# Tuning a nanobody against a rhodanese-like domain

A protein surface that mixes oily side chains with charged ones poses a chemical problem: a binder must shield the former from water without stranding the latter. Here that surface belongs to a rhodanese-like domain-containing protein from Gammaproteobacteria, and the binder is a nanobody. All structures and reported effects on binding come from computation rather than experiment.

Target sequence: MKIIGDDDVVFVDVREAGEITKNGKIRGAVHVPRGVLEFQIDPSSSMHNDVFSSGKKIIFYCASGGRSMLAAGVAAEMGLSDPVFLEGGFKAWEKAGGAIDRESE

Starting nanobody: DVQLVESGGGLVQPGGSLRLSCAASGRTFSIFNMGWFRQAPGKEREFVVAINLFDKTKDAVSLEGRFTISRDNAKNTVYLQINSLRPEDTAVYYCASDRYVNLAASPNPDDYHYWGQGTLVTVSS

Structure prediction before any mutation:
Amino acid sequence: MKIIGDDDVVFVDVREAGEITKNGKIRGAVHVPRGVLEFQIDPSSSMHNDVFSSGKKIIFYCASGGRSMLAAGVAAEMGLSDPVFLEGGFKAWEKAGGAIDRESE
Amino acid sequence: DVQLVESGGGLVQPGGSLRLSCAASGRTFSIFNMGWFRQAPGKEREFVVAINLFDKTKDAVSLEGRFTISRDNAKNTVYLQINSLRPEDTAVYYCASDRYVNLAASPNPDDYHYWGQGTLVTVSS
């Protein structure tokens, strides 16, 4: 499969951990549950996730798009440059045949 | 600021070929759907072809495969190759881009947020 984004793009999965356990996640995605997103974006927070200070293009996703659309809005308000979300979420990724990381055995 | 600029239009003979370019700037375009539309005088804007982030393409069946989209992500440029040109292909051709990441390229112009100014292709009759 062709590598997405050749431009330092990263998917951020805002689903709950159980959804990832059940269905997997987009290959290479960073897991940031929606409930702690602001703490992981904030560079002064002890929960800060370096993905948000990496300079990479951030694509948020959830199961079907709703949570991640709102997550992208919050991220933009907090100063991230052009955050976007995946329409149709993980469901659309599966339908399109995208690469998925499943929990290791 | 997102900008799309089409070029390559002009006067061509029936049966000829033409390659249009769409130079994109203002964001990383490799992950968005890109599409070509056209509008003949007095007609509605018509879907021609689109490409998604996996380089999977969707084209208008009525155009019988004569229109091919491709992209060069390093140059942030999308191309439309038009073969076997016919007088009914005379139109202004528009490049369009989706605002969001969507894995299914849409034939509906209302689903595209960014548009170029268009480039005129005239096929002599």
């Amino acid at each position: 499969m062709k590598i997405i984004g050749d431009d330092d793009v990263v998917f951020v999965d805002v689903r709950e951990a159980g959804e990832i356990t059940k269905n997997g996640k987009i290959r290479g995605a960073v897991h940031v549950p929606r409930g702690v997103l602001e703490f992981q974006i904030d560079p002064s927070s002890s929960m800060h996730n370096d993905v948000f200070s990496s300079g990479k293009k951030i694509i948020f996703y959830c199961a079907s798009g709703g949570r991640s659309m709102l997550a992208a809005g919050v991220a933009a308000e907090m100063g991230l440059s052009d955050p976007v979300f995946l329409e149709g979420g993980f469901k659309a990724w599966e339908k399109a045949g995208g690469a998925i990381d499943r929990e290791s055995e | 600021d997102v900008q799309l600029v089409e070029s390559g239009g002009g006067l061509v003979q029936p049966g000829g070929s033409l390659r249009l370019s769409c130079a994109a700037s203002g964001r990383t375009f490799s992950i968005f759907n890109m599409g070509w539309f056209r509008q003949a005088p007095g007609k509605e804007r018509e879907f021609v072809v689109a490409i998604n982030l996996f380089d999977k393409t969707k084209d208008a069946v009525s155009l019988e495969g004569r229109f091919t989209i491709s992209r060069d992500n390093a140059k942030n440029t999308v191309y439309l190759q038009i073969n076997s040109l016919r007088p009914e292909d005379t139109a202004v051709y528009y490049c369009a881009s989706d605002r969001y990441v969507n894995l299914a390229a849409s034939p509906n112009p209302d689903d595209y947020h960014y548009w170029g100014q268009g480039t005129l292709v005239t096929v002599s009759s």

Residues are numbered sequentially along each chain, not by an antibody scheme. Every substitution is in the nanobody, whose binding loops are CDR1, CDR2 and CDR3. Each mutant is compared with the parent sequence, meaning the best design so far.

## Tyr100Arg

Q: What does Tyr100Arg do in CDR3?

A: It is predicted to boost binding and joins the parent sequence. Tyrosine packs against target Phe85 and Glu87, while arginine touches only Glu87. A positive charge may suit this acidic neighbor, although no salt bridge appears.

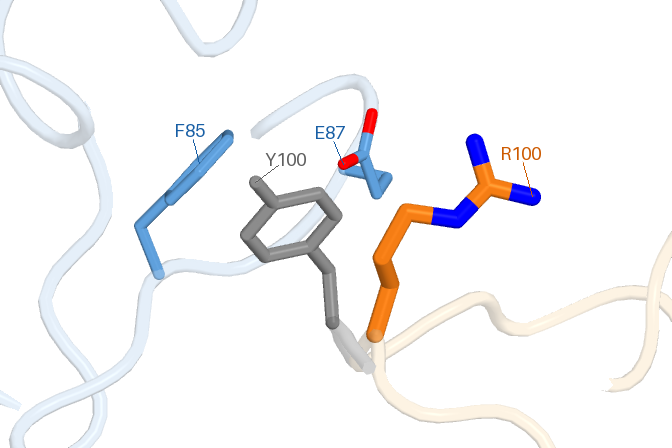
Tyr100Arg beside target Phe85 and Glu87, with the old side chain gray, the new one orange and target residues blue. Throughout, dashed lines are the polar contacts of just the one model drawn; the text counts only contacts that most of the models share.

## Ser30Ile/Ile31Thr/Val101Ile

Q: How does Ser30Ile/Ile31Thr/Val101Ile, spanning CDR1 and CDR3, fare?

A: The calculation strongly disfavors it and finds no reliable pose. In the parent sequence, Ser30 grazes target Val9, and Ile31 rests on target Val9, Lys57 and Ile59. Val101 packs against target Ile59, Val84 and Leu86 and forms a backbone hydrogen bond with Glu87. Any of the substitutions could be responsible.

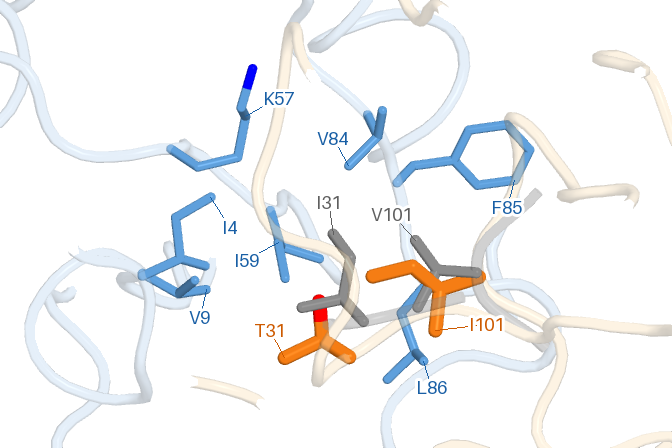
Val101Ile and Ile31Thr near target Val9, Lys57, Ile59, Val84 and Leu86.

## Ile31Thr

Q: What happens with Ile31Thr alone?

A: It is a far poorer predicted binder, with no dependable pose. Threonine is shorter and more polar than isoleucine, so it probably covers target Val9, Ile59 and the hydrocarbon stem of Lys57 poorly. This substitution could account for the previous result by itself.

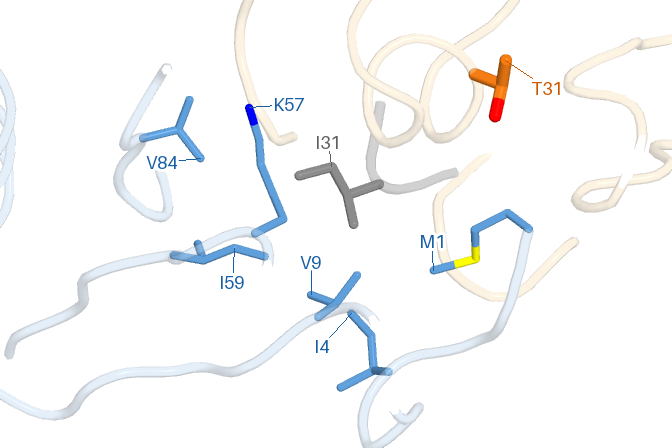
Ile31Thr, overlaid on the earlier pose, near target Val9, Lys57 and Ile59.

## Arg27Lys/Asn102Tyr/Leu103Trp

Q: What follows from Arg27Lys/Asn102Tyr/Leu103Trp, in CDR1 and CDR3?

A: The mutant comes out far behind in the prediction, its placement uncertain. Originally, Arg27 forms a salt bridge with target Asp82 near the like-charged Lys57, Asn102 touches target Glu87, and Leu103 nestles against target Leu86, Ala92, Trp93 and Ala96. The new rings may crowd the interface, but their effects are not separated.

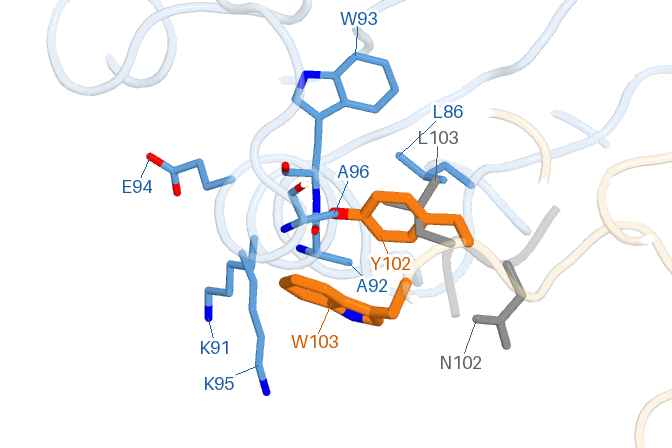
Leu103Trp and Asn102Tyr, overlaid on the earlier pose, near target Leu86, Ala92, Trp93 and Ala96.

## Asn33Thr

Q: Does Asn33Thr in CDR1 change anything?

A: It is predicted to diminish binding. Neither residue touches the target consistently, yet Phe54 gains target Ile3 and Leu103 loses target Ala96. The effect may be indirect, through loop shape.

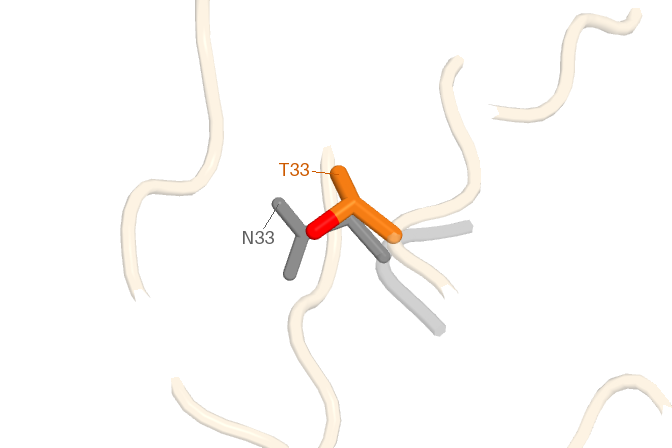
Asn33Thr, with no target residue close enough to draw.

## Leu53Met

Q: How does Leu53Met in CDR2 compare?

A: It comes out about level in the prediction, so the parent sequence stays. Leucine packs on target Ile4 and methionine on target Met1, apparently an even trade of nonpolar contacts.

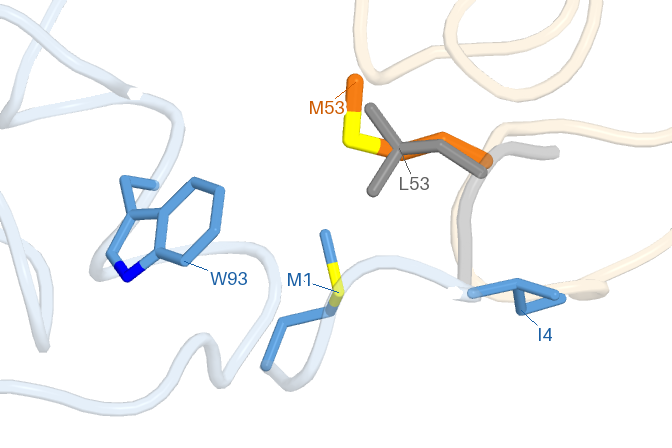
Leu53Met near target Met1, Ile4 and Trp93.

## Arg27Gln/Val101Asn/Leu103Ile

Q: What comes of Arg27Gln/Val101Asn/Leu103Ile, in CDR1 and CDR3?

A: It is heavily disfavored by the calculation, which cannot place it confidently. Glutamine lacks the charge to pair with target Asp82, asparagine brings a polar amide toward target Val84 and Leu86, and isoleucine changes the shape facing target Trp93. Each might contribute.

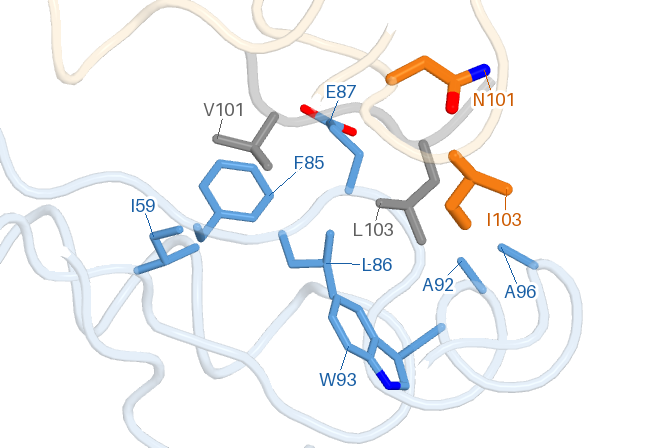
Val101Asn and Leu103Ile, overlaid on the earlier pose, near target Ile59, Leu86 and Trp93.

## Phe54Leu

Q: What is the effect of Phe54Leu in CDR2?

A: The mutant is a better predicted binder and becomes the parent sequence. Phenylalanine packs only on target Trp93, whereas leucine also reaches Ala96 and Gly98, perhaps fitting more closely than a rigid ring. Leu53 gains target Trp93 and Asn102 gains a hydrogen bond to target Glu87, though Leu103 loses target Leu86.

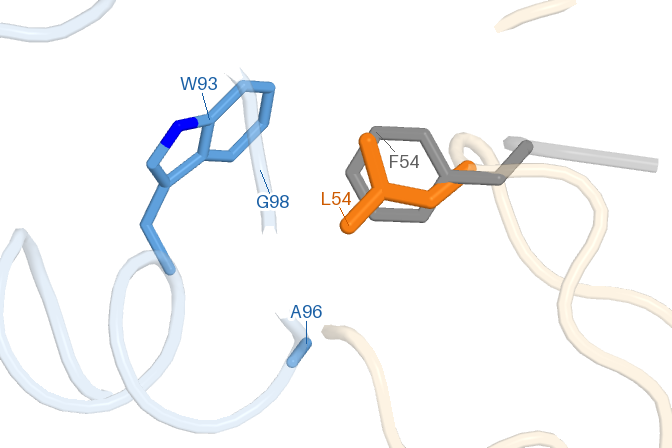
Phe54Leu beside target Trp93, Ala96 and Gly98.

## Leu54Tyr/Val101Tyr

Q: How does Leu54Tyr/Val101Tyr, in CDR2 and CDR3, fare?

A: It is predicted to diminish binding greatly and yields no trustworthy pose. Large rings replace the compact side chains lying against target Trp93 and against target Val84 and Leu86. Crowding at either site is plausible.

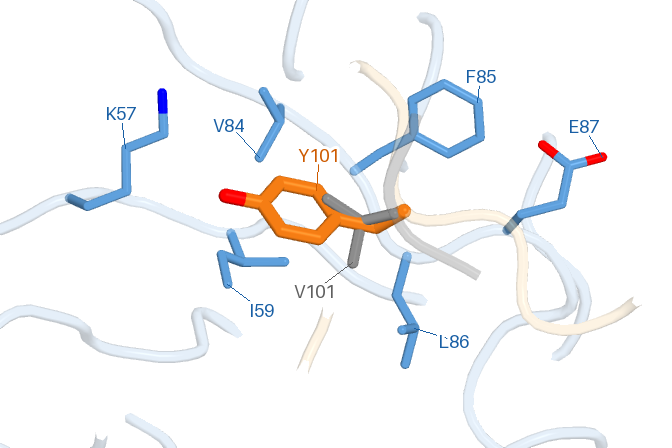
Val101Tyr near target Ile59, Val84, Leu86 and Glu87.

## Leu54Ile/Asn102Asp

Q: What does Leu54Ile/Asn102Asp do across CDR2 and CDR3?

A: It comes out behind in the prediction. Isoleucine keeps target Trp93 and Ala96 but loses Gly98. Aspartate still touches target Glu87 but forfeits the hydrogen bond and may repel it. Elsewhere, Leu53 loses target Trp93, while Val101 and Leu103 regain target Ile59 and Leu86, respectively. Neither substitution can be singled out.

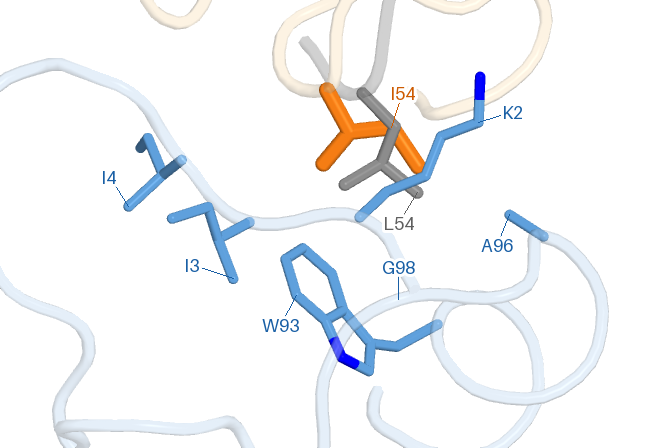
Leu54Ile near target Trp93, Ala96 and Gly98.

## Leu53Met/Asn102Ser/Leu103Tyr

Q: What about Leu53Met/Asn102Ser/Leu103Tyr, also in CDR2 and CDR3?

A: This is a much poorer predicted binder, without a reliable pose. Leu53Met alone was neutral in an earlier background, so suspicion falls on the others. Serine may not reach target Glu87, and tyrosine may be too bulky beside target Ala92, Trp93 and Ala96.

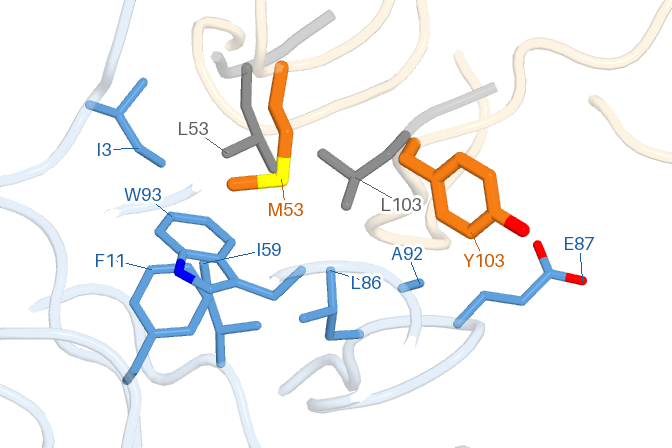
Leu103Tyr and Leu53Met near target Leu86, Ala92 and Trp93.

## Asp55Ser/Arg100Lys/Val101Pro

Q: How does Asp55Ser/Arg100Lys/Val101Pro, in the same loops, compare?

A: The calculation strongly disfavors it. Position 55 has no stable contact before or after, and lysine adds packing on target Phe85 and a salt bridge to Glu87. Proline keeps target Val84 and the backbone bond to Glu87 but loses Leu86, and Asn102 loses its hydrogen bond. These losses may outweigh the new charge pair.

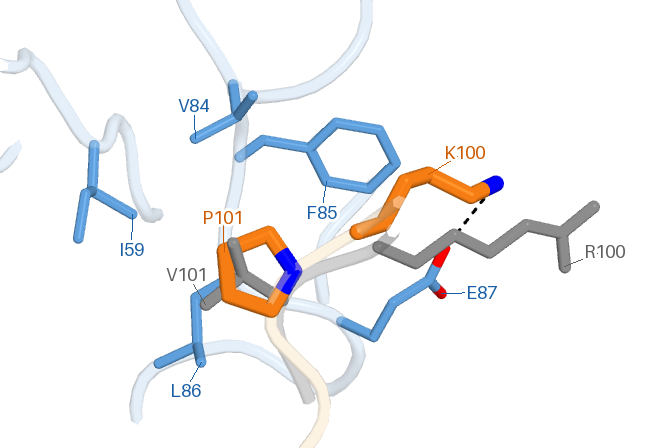
Val101Pro and Arg100Lys near target Val84, Phe85, Leu86 and Glu87.

## Leu103Asp

Q: What happens with Leu103Asp in CDR3?

A: Predicted binding is sharply diminished, and the pose becomes uncertain. Leucine covers target Ala92, Trp93 and Ala96. Aspartate would probably have to shed water there with no positive partner to compensate.

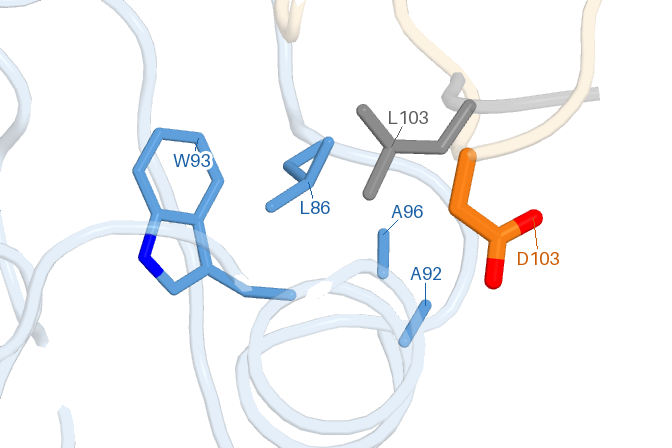
Leu103Asp, overlaid on the earlier pose, near target Leu86, Ala92, Trp93 and Ala96.

## Val101Trp

Q: What does Val101Trp do in CDR3?

A: It falls far behind in the prediction, with no convincing pose. Valine fits against target Val84 and Leu86 while its backbone bonds to Glu87. Tryptophan is also hydrophobic, but its bulk likely prevents that close approach.

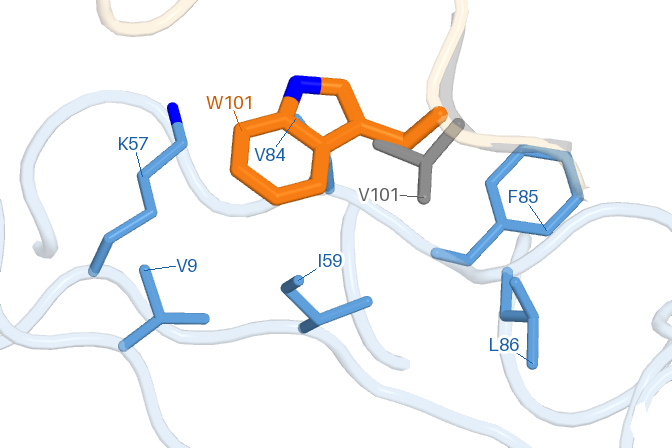
Val101Trp near target Ile59, Val84, Phe85 and Leu86.

## Leu54Val/Asn102Gly

Q: How does Leu54Val/Asn102Gly, in CDR2 and CDR3, fare?

A: It is a far poorer predicted binder. Valine touches target Met1 instead of Trp93, Ala96 and Gly98, while glycine only brushes target Glu87 and loses the hydrogen bond. Leu103 regains target Leu86, but the shortened side chains together seem to give up too much.

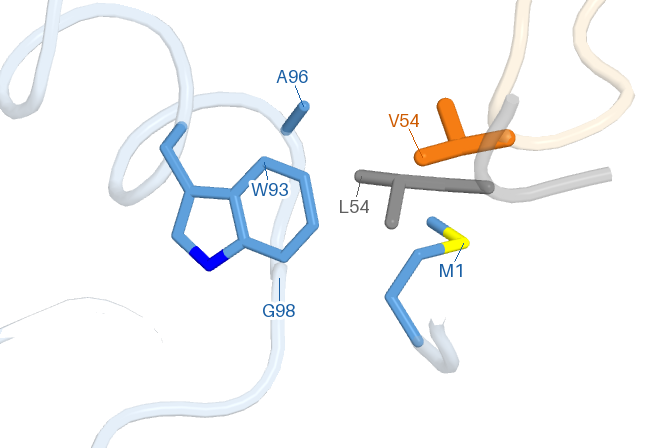
Leu54Val near target Met1, Trp93, Ala96 and Gly98.

## Arg27Lys

Q: What is the effect of Arg27Lys alone in CDR1?

A: Predicted binding is essentially unchanged, and the parent sequence stays. Arg27 no longer contacts the target consistently, and neither does lysine, although Thr28 picks up target Val9. This points toward the CDR3 substitutions as the trouble in Arg27Lys/Asn102Tyr/Leu103Trp.

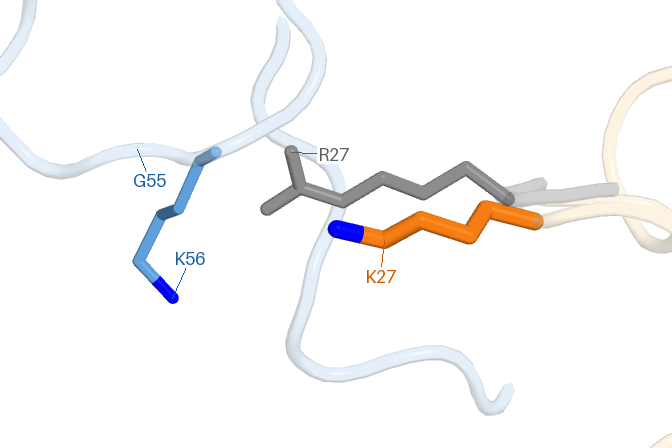
Arg27Lys near target Gly55 and Lys56.

## Phe32Tyr/Lys58Arg

Q: What comes of Phe32Tyr/Lys58Arg, in CDR1 and CDR2?

A: The pair is favored by the calculation and carried forward. Phe32 has no persistent contact in the parent sequence, whereas tyrosine grazes target Lys57, Asp82 and Val84. Position 58 has none either way. Such light contacts do not clearly explain the gain.

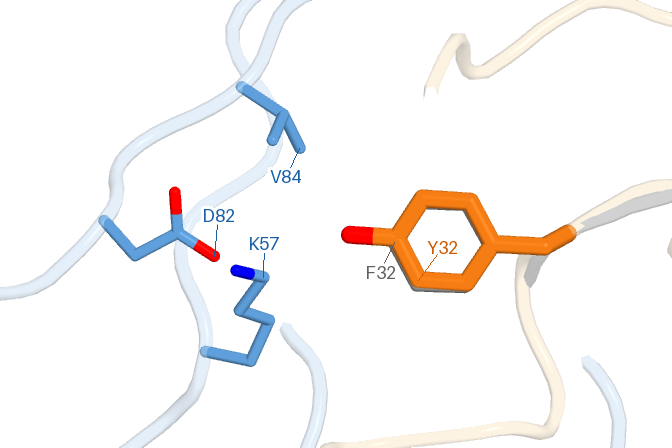
Phe32Tyr near target Lys57, Asp82 and Val84.

## Phe29Ile/Leu53Met/Lys56Asn

Q: How does Phe29Ile/Leu53Met/Lys56Asn, in CDR1 and CDR2, compare?

A: It comes out ahead in the prediction and becomes the parent sequence. Position 29 makes no lasting contact, and Met53 keeps target Ile4 but loses Trp93. Lys56 only skims target Ala96, whereas asparagine hydrogen-bonds to that residue's backbone and to target Lys2, which it also packs against. Leu54 trades target Gly98 for Lys2 and Ile3, and Val101 regains target Ile59. A neutral amide plausibly suits Lys2 better than another positive charge, but the credit belongs to the group.

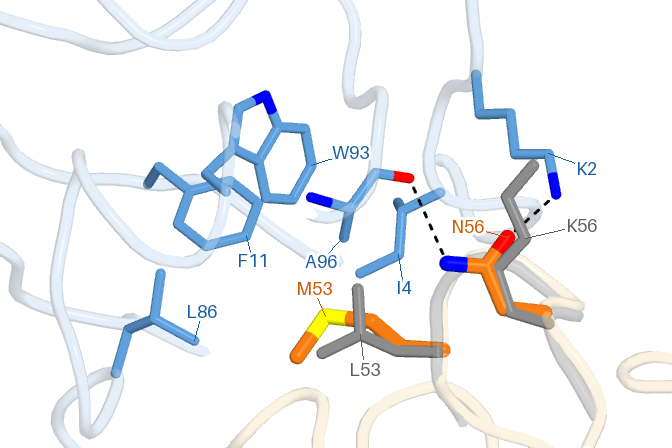
Leu53Met and Lys56Asn near target Lys2, Ile4, Trp93 and Ala96.

## Asn102Thr

Q: What does Asn102Thr do in CDR3?

A: It is predicted to diminish binding. Threonine still packs on target Glu87 but loses the hydrogen bond, perhaps for lack of reach. Asn56 also loses its bond to target Lys2, Leu54 loses Lys2, and Met53 loses target Ile4. Leu54 and Leu103 regain target Gly98 and Leu86, respectively, apparently without compensating.

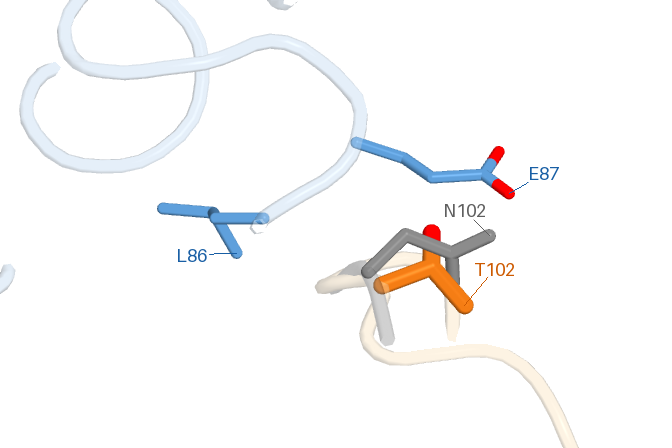
Asn102Thr beside target Leu86 and Glu87.

## The resulting design

The best design carries Phe29Ile/Phe32Tyr/Leu53Met/Phe54Leu/Lys56Asn/Lys58Arg/Tyr100Arg. It is a far better predicted binder than the starting nanobody, with a confidently modelled interface.

Final nanobody: DVQLVESGGGLVQPGGSLRLSCAASGRTISIYNMGWFRQAPGKEREFVVAINMLDNTRDAVSLEGRFTISRDNAKNTVYLQINSLRPEDTAVYYCASDRRVNLAASPNPDDYHYWGQGTLVTVSS

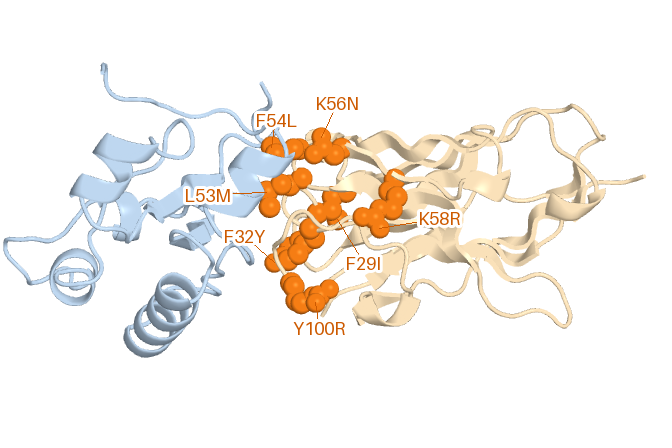
The final complex, with the target pale blue, the binder pale orange and side chains that differ from the start shown as orange spheres.

## What this target wants

The predictions favor medium-sized aliphatic side chains on the target's nonpolar patches. Ile31 covers target Ile4, Val9, Lys57 and Ile59. Val101 sits on target Ile59, Val84 and Leu86 while bonding to the Glu87 backbone. Leu54 and Leu103 share target Trp93 and Ala96.

Around this core, they favor matched polar groups: Arg100 beside target Glu87, Asn102 hydrogen-bonded to it, and Asn56 bonded to target Lys2 and the Ala96 backbone. Ser30 and framework Asn73 also hydrogen-bond to target Asp6 and the Gly5 backbone, respectively, though neither is tested alone.

Single substitutions argue against threonine at binder positions 31, 33 and 102, a large ring at 101 and a negative charge at 103. Combined ones also caution against rings at 103 and shorter side chains at 54. Conservative swaps at 27 and 53 appear tolerated.